The target is the sulfurtransferase-like selenium metabolism protein YedF, from bacteria.

Target sequence: MNPTKDNKKAVVLVFKGKGMGITNAQELKEKLANTFLTLLSGSNTLPKAICFYTDGVHLICQGSPILDILKDLEEKGVTLIACKTCLDYFNILDKVEVGIVGGMPDIISALWQADLVIEV

Starting nanobody, numbered sequentially along its chain: EVQVVESGGGLVQPGGSLRLSCAASGFTSSFSDLRIGWYRQAPGNQHERVAIIFRSGSATYPDSVKGRFTISRDNAKNTGYLQMNSLKSEDTAVYYCATVSIYYSDPKRRYWGQGTQVTVSS

Folding the sequences together gives this model.
Amino acid sequence: MNPTKDNKKAVVLVFKGKGMGITNAQELKEKLANTFLTLLSGSNTLPKAICFYTDGVHLICQGSPILDILKDLEEKGVTLIACKTCLDYFNILDKVEVGIVGGMPDIISALWQADLVIEV
Amino acid sequence: EVQVVESGGGLVQPGGSLRLSCAASGFTSSFSDLRIGWYRQAPGNQHERVAIIFRSGSATYPDSVKGRFTISRDNAKNTGYLQMNSLKSEDTAVYYCATVSIYYSDPKRRYWGQGTQVTVSS
């Protein structure tokens, strides 16, 4: 597939948990998130943005196992938006390492401008 | 008013070293809420990222400078630094310090300095 030739899709990913999928197997969720994002980074089809809310905000904070791939994606132009309300709730705003802290209007704007939204 | 001022540029021979400083002042929020980046622009080229340092002190570099350049920060002095070693003629450029707030809706989220010239000439 060559999406850059015909029509660029604005794909937005959403992380609601500390990794990919729904399971109690936390190491698996982290491994899958890292694999998924690494393969996307190696492709010519990057998401426009990734939104993080609820438990997903932990992924952009110090100690997250996927910080390196998130920094790589951000460098490639992917916008990483984490929910401020969620960061405040967990008292981890001071631990944000990568991406940007946005309000709900910023997340709504990213989602409404998307051609495709994928909850990971 | 927030200001970002670079210093430490100059003329140096190949193989030499320079240390650039990025002094920030007038912040309404904590300096530690900023990412600090160094960028450079040679004539006829677009801006190239040279280094970014994050809140934790972790840093990223492009391959062109990795191992030769080191970015650091002193939050107590509101200052970022770029140590440039083993300089080559292709490092000749104007070097800019940039600060970026972690807050998306901050109306003064990004600040750039005026730039400092680095010239590597044999």
């Amino acid at each position: 597939m060559n999406p850059t030739k015909d029509n660029k899709k604005a794909v937005v990913l959403v992380f609601k948990g500390k990794g990919m999928g729904i399971t109690n197997a936390q190491e698996l969720k982290e491994k899958l998130a890292n694999t998924f994002l690494t393969l996307l980074s190696g492709s010519n089809t990057l998401p426009k943005a990734i939104c993080f809310y609820t438990d997903g905000v932990h992924l952009i904070c110090q100690g997250s196992p996927i910080l390196d791939i998130l920094k790589d994606l951000e460098e490639k132009g992917v916008t990483l938006i984490a929910c401020k309300t969620c960061l405040d709730y967990f008292n981890i705003l001071d631990k944000v390492e990568v991406g940007i802290v946005g309000g709900m209007p910023d997340i709504i704007s990213a989602l409404w401008q998307a051609d495709l939204v994928i909850e990971v | 008013e927030v200001q970002v001022v670079e210093s430490g540029g100059g003329l140096v021979q190949p193989g030499g070293s320079l240390r650039l400083s990025c002094a920030a002042s007038g912040f309404t929020s904590s300096f530690s809420d900023l990412r600090i980046g160094w960028y450079r622009q040679a004539p006829g080229n677009q801006h190239e990222r040279v280094a970014i340092i994050f809140r934790s002190g972790s840093a990223t570099y492009p391959d062109s400078v990795k191992g030769r350049f080191t970015i650091s920060r002193d939050n107590a002095k509101n200052t970022g630094y770029l140590q440039m070693n083993s300089l080559k003629s292709e490092d000749t450029a104007v070097y800019y310090c940039a600060t970026v707030s972690i807050y998306y809706s901050d109306p003064k989220r990004r600040y750039w300095g005026q730039g400092t010239q680095v010239t590597v000439s044999s």

All structures and outcomes described here are computed predictions that have not been checked by experiment.

## Step 1: T60R

After T60R, the predicted affinity for the target is much higher. The binder's Thr60, in CDR2, makes no lasting contact. The longer arginine forms salt bridges with the target's Asp72 and Glu75, lies against Lys71 and hydrogen-bonds to the backbone of Asp68. Its reach and positive charge probably suit this largely acidic helical surface. The binder's Arg35 also gains a hydrogen bond to the backbone of target Glu97. This variant becomes the incumbent, the design on which further mutations are made.

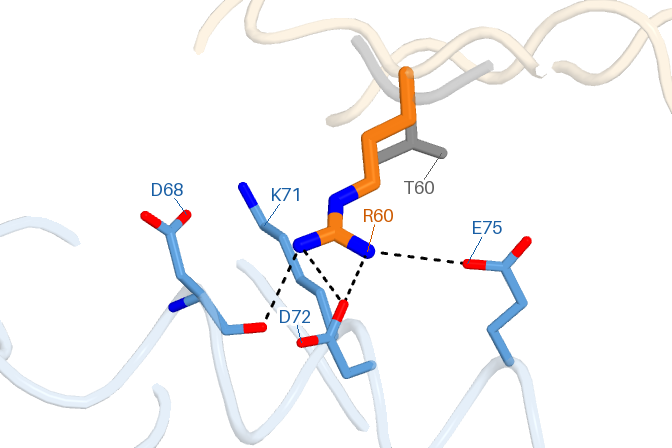
T60R beside target Asp68, Lys71, Asp72 and Glu75, with the old side chain gray, the new one orange and target residues blue. Dashes in these pictures mark polar contacts in a single prediction; the text counts only contacts that most of the models share.

## Step 2: R55H

R55H appears to impair predicted binding severely. In the incumbent, Arg55 of CDR2 rests against the target's Asp94 and hydrogen-bonds to the backbones of Asp94 and Val96. With histidine, the binder cannot be placed reliably, so its new contacts are unknown. A short, mostly neutral ring may be a poor partner for those backbone carbonyls. Arg55 stays.

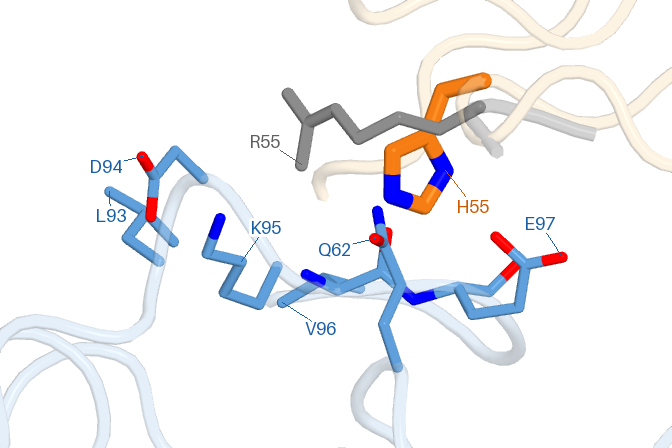
R55H laid onto the incumbent's pose, near target Gln62, Asp94 and Val96.

## Step 3: F54I

Engineered into the incumbent, F54I greatly loosens modelled binding. The CDR2 residue Phe54 lies against the target's Lys71 and Glu97, whereas isoleucine touches only Glu97, and the binder shifts. Its Arg55 gains a salt bridge to target Asp94, among other new contacts, but its Arg35 loses hold of target Glu74, Glu97 and Val98. The ring may help seat the surrounding interface, and it is kept.

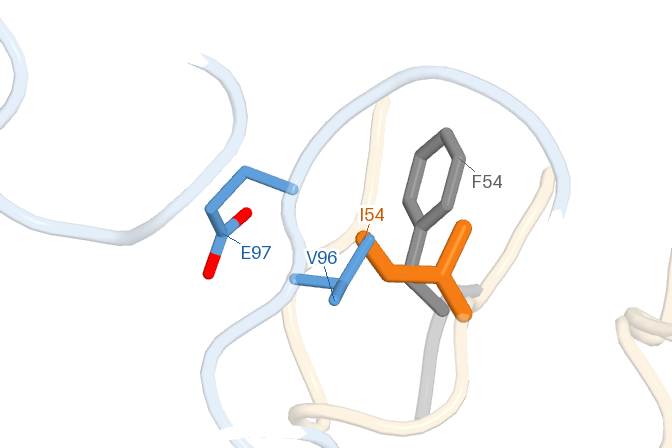
F54I near target Val96 and Glu97, with the old binder laid onto the new pose.

## Step 4: F54W and R60N

After F54W and R60N together, the computed affinity is lower. Tryptophan preserves the packing against target Lys71 and Glu97, but the short, neutral asparagine gives up all of arginine's contacts, including the salt bridges to target Asp72 and Glu75. That loss is a plausible cause, although neither mutation is tested alone. The incumbent stands.

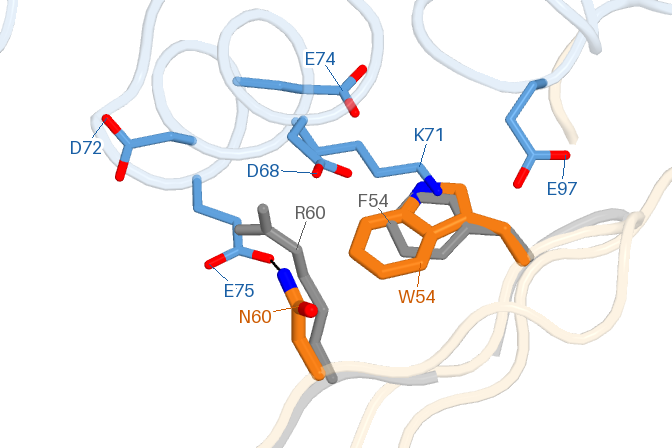
F54W and R60N with target Lys71, Asp72, Glu75 and Glu97.

## Step 5: I102V and Y103W

I102V with Y103W, both in CDR3, appears to impair binding in the model. Valine keeps the backbone-to-backbone hydrogen bond with target Val101 but lacks isoleucine's packing against Val96 and Val101. Tryptophan covers target Leu93 and Val101 as tyrosine does. The binder's Arg60 also loses its hydrogen bond to target Asp68. Thinner hydrophobic packing may be responsible, though the larger ring could contribute, and both mutations are dropped.

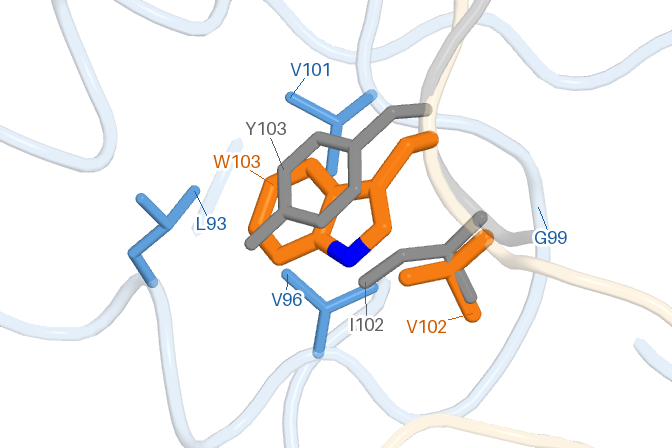
I102V and Y103W with target Leu93, Val96 and Val101.

## Step 6: R60H

Introduced into the incumbent, R60H is predicted to loosen binding sharply. Histidine still touches the target's Lys71, but the salt bridges to Asp72 and Glu75 and the hydrogen bond to Asp68 are gone. This suggests that packing alone is worth little here compared with charge pairing. The binder keeps Arg60.

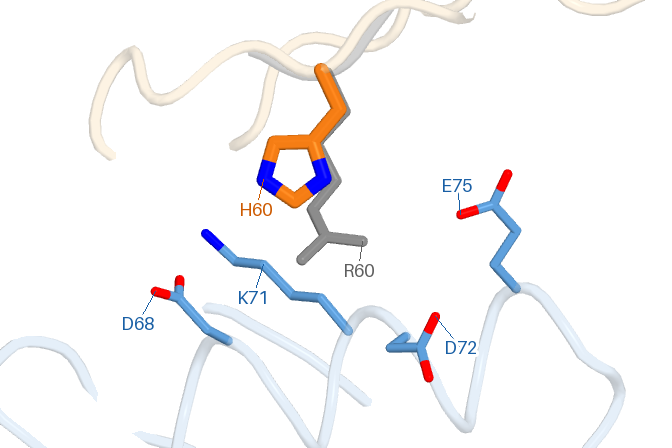
R60H with target Asp68, Lys71, Asp72 and Glu75.

## Step 7: S29G and I102K

After S29G and I102K, the expected affinity is lower. Binder position 29, in CDR1, has no stable contact with either residue in place. Lysine at 102 retains the contacts with target Val101 and hydrogen-bonds to the backbone of Leu93, but no longer packs against Val96. Elsewhere, binder Arg109 meets target Ile100, while binder Arg35 lets go of target Glu97, Val98 and Gly99. A charge may fit poorly among these nonpolar side chains, but an effect of the glycine cannot be excluded. Neither mutation is kept.

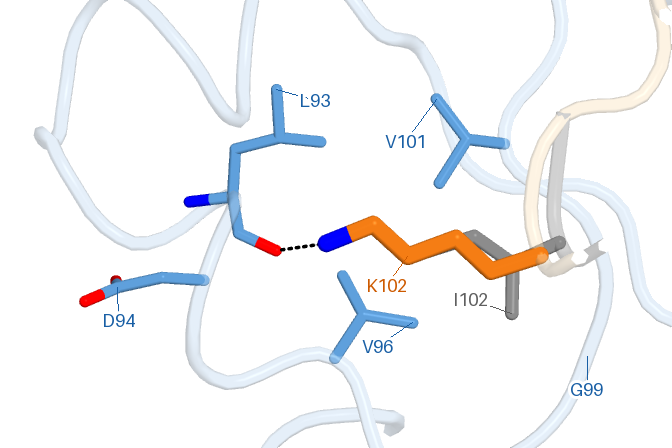
I102K with target Leu93, Val96, Gly99 and Val101.

## Step 8: R60K

R60K appears to weaken predicted binding. Lysine preserves the salt bridges to target Asp72 and Glu75, which may be why it costs less than histidine. It lacks the packing against target Lys71 and the hydrogen bond to Asp68, so arginine's broad guanidinium group seems to offer more than charge. The incumbent is unchanged.

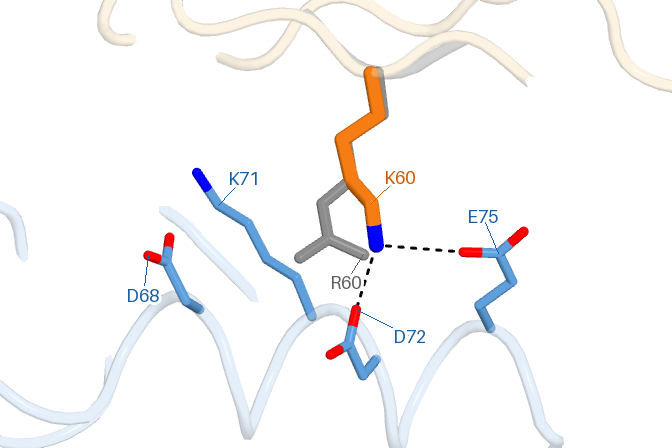
R60K with target Asp68, Lys71, Asp72 and Glu75.

## Step 9: R55K

Built into the incumbent, R55K roughly preserves modelled binding. Lysine still hydrogen-bonds to the backbone of target Asp94, though it loses the packing there and the bond to Val96. Set beside step 2, this suggests that a long, positively charged donor is enough at this position. With no clear gain, the binder retains Arg55.

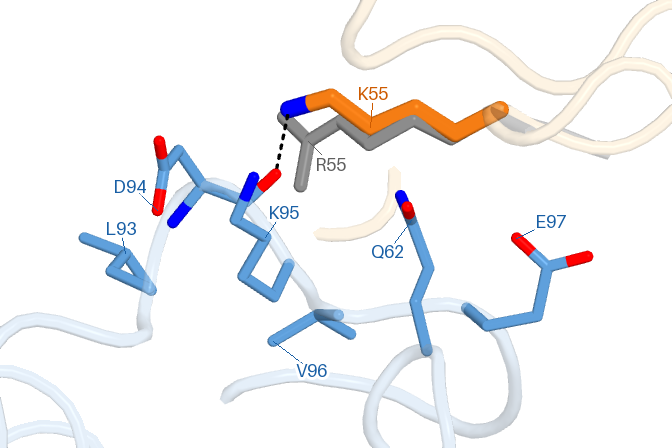
R55K with target Gln62, Asp94 and Val96.

## Step 10: F54Y and V100F

After F54Y and V100F, the predicted affinity is higher. Tyrosine lies against target Lys71 and Glu97 just as phenylalanine does, and binder position 100, in CDR3, has no persistent target contact before or after. The contacts do not explain the gain, and neither mutation can be credited alone. Both pass into the new incumbent.

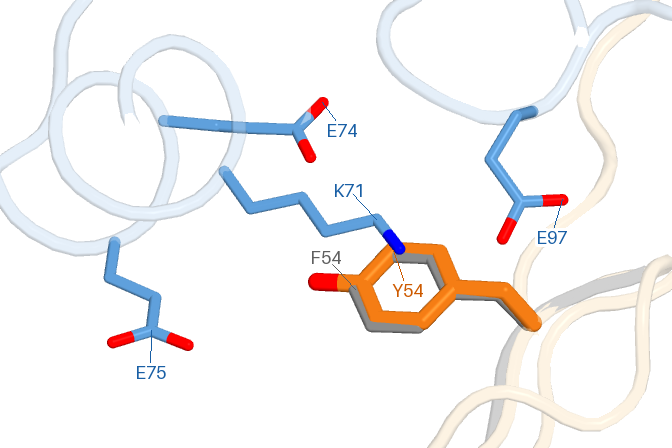
F54Y with target Lys71, Glu74, Glu75 and Glu97.

## Step 11: R35N and R55H

R35N with R55H appears to impair computed binding severely. The incumbent's Arg35, in CDR1, forms a salt bridge with target Glu74, rests on Val98 and hydrogen-bonds to the backbones of Glu97 and Gly99. Its Arg55 holds the target backbone at Asp94 and Val96. Without these arginines, no dependable pose emerges. R55H was already very damaging alone, so the cost of R35N is unclear. The pair is discarded.

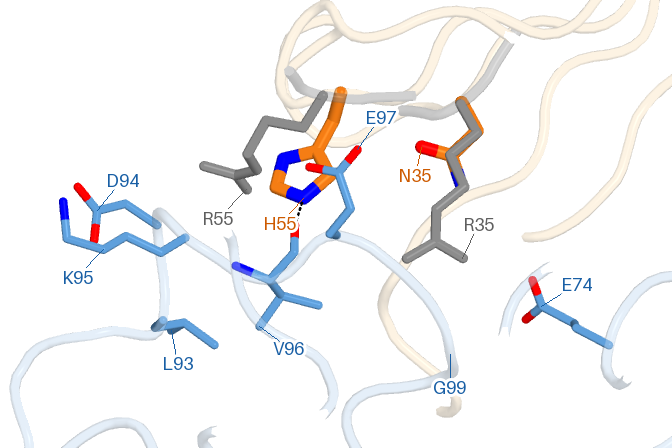
R35N and R55H with target Glu74, Asp94, Val96, Glu97 and Gly99.

## Step 12: I102L

Placed in the incumbent, I102L loosens predicted binding. Leucine keeps the backbone hydrogen bond to target Val101 but loses the packing against Val96, while binder Arg55 gains a bond to the backbone of target Leu93. Because leucine and isoleucine are the same size, shape probably matters here as well as hydrophobicity. The binder keeps Ile102.

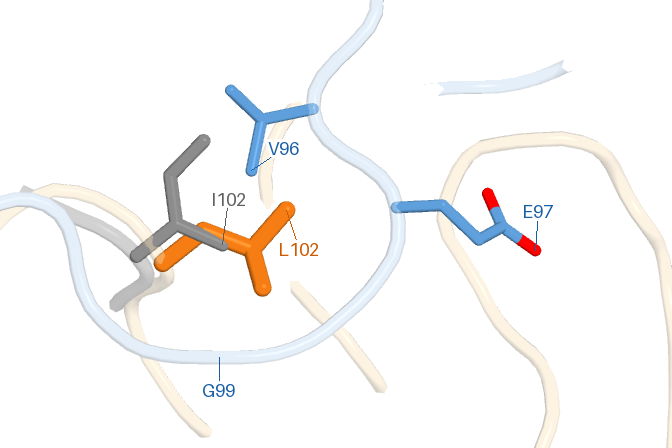
I102L with target Val96, Glu97 and Gly99.

## Step 13: R35H and R60Y

After R35H and R60Y, the modelled affinity is far lower. The incumbent's Arg35 pairs with target Glu74, and its Arg60 with target Asp72 and Glu75. The variant's position on the target is too uncertain for contacts to be assigned. Removing so much positive charge opposite an acidic helix is a likely cause, though each mutation's share is unknown. Both arginines stay.

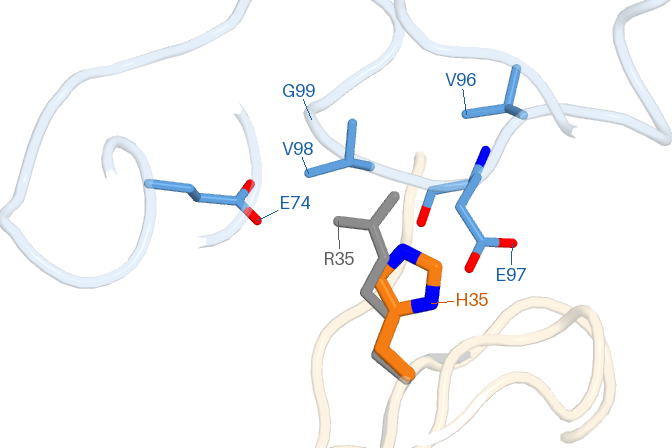
R35H with target Glu74, Glu97, Val98 and Gly99.

## Step 14: R55Q and Y103H

R55Q with Y103H appears to weaken binding in the model. Glutamine only grazes target Gln62, Val96 and Glu97, without arginine's hydrogen bonds to the backbone. Histidine just brushes target Val101, where tyrosine covers both Leu93 and Val101. The binder's Ser58 also loses its hydrogen bond to target Lys71. Either smaller side chain could account for the decline, and neither is carried forward.

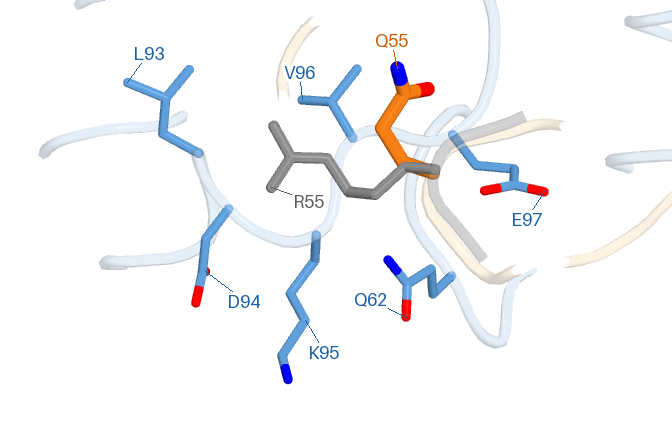
R55Q with target Gln62, Asp94, Val96 and Glu97.

## Step 15: Y54N

Engineered into the incumbent, Y54N is expected to loosen binding greatly. Tyrosine spans the target's helical Lys71 and loop residue Glu97, and with asparagine the binder finds no well-defined placement. Since nonpolar isoleucine also fares badly here, the position seems to need a broad aromatic face. The binder keeps Tyr54.

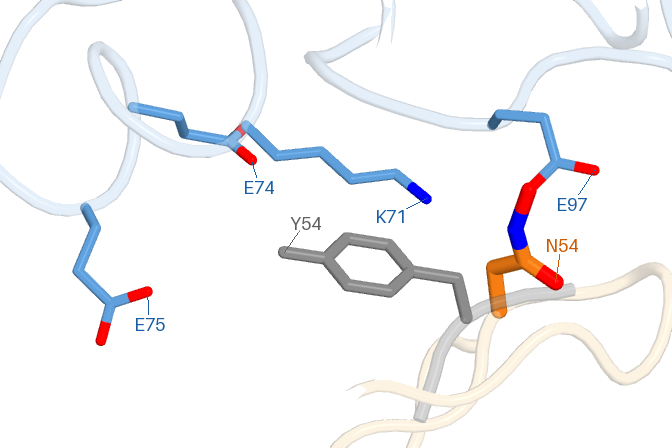
Y54N with target Lys71, Glu74, Glu75 and Glu97.

## Step 16: R110E

After R110E, the predicted affinity is about the same. Neither arginine nor glutamate at this CDR3 position stays in contact with the target. Tolerance of a full charge reversal suggests that the useful arginines act through local partners more than through the binder's net charge. The incumbent stands.

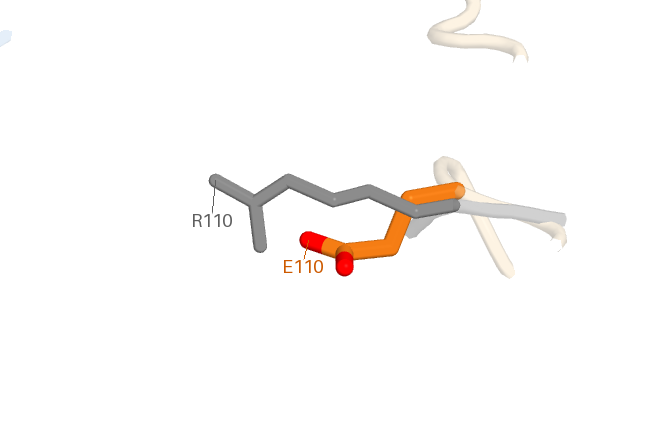
R110E, with no target residue close enough to be drawn.

## Step 17: Y104A

Y104A appears to improve predicted binding. In the incumbent, Tyr104 of CDR3 only skims the target's Ile100 and Val101. With alanine, this position makes a backbone-to-backbone hydrogen bond with target Val101. Tyrosine makes that bond in the starting design, so the ring does not forbid it, but a small side chain may let the present loop settle against the target strand more easily. The mutation is kept.

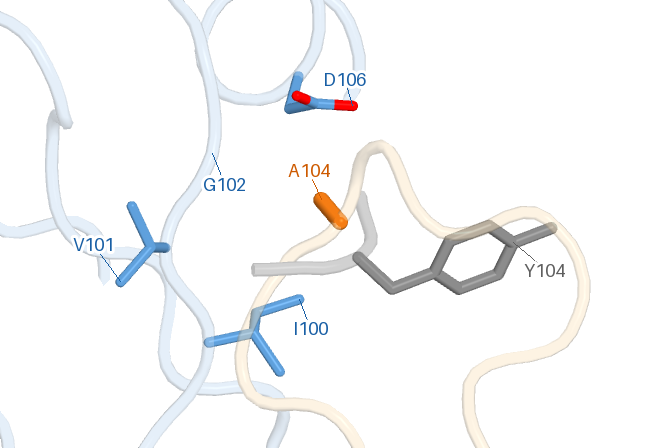
Y104A with target Ile100, Val101, Gly102 and Asp106.

## The resulting design

The best design overall carries T60R, F54Y, V100F and Y104A. It is predicted to bind far better than the starting nanobody, and its interface is modelled with confidence.

Final sequence: EVQVVESGGGLVQPGGSLRLSCAASGFTSSFSDLRIGWYRQAPGNQHERVAIIYRSGSARYPDSVKGRFTISRDNAKNTGYLQMNSLKSEDTAVYYCATFSIYASDPKRRYWGQGTQVTVSS

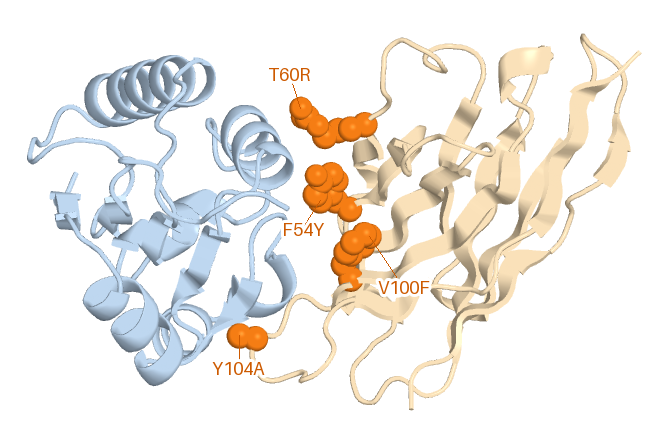
The whole final complex, with the target pale blue, the binder pale orange and the side chains that differ from the start as orange spheres.

## What this target wants from a binder

The predictions favor long, positively charged side chains facing the target's acidic residues and backbone carbonyls. Arginine does best at binder position 60, opposite target Asp72 and Glu75, while arginine or lysine serves at position 55, against the backbone of target Asp94. The binder's Arg35 links target Glu74 to the loop from Glu97 to Gly99, although it is never mutated alone. Untested supporting contacts run from binder Arg49, Ser56 and Ser58 to target Glu75, Glu97 and Lys71, respectively.

They also favor an aromatic ring at binder position 54, lying across target Lys71 and Glu97. In CDR3, the preferred arrangement pairs the backbones of Ile102 and a small Ala104 with target Val101. The isoleucine side chain reaches target Val96, and binder Tyr103 covers target Leu93 and Val101.

The changes to avoid, on these predictions, are shortening or neutralizing the interface arginines at 55 and 60, and probably 35, removing the ring at 54, and replacing the binder's Ile102, even with a close relative such as leucine.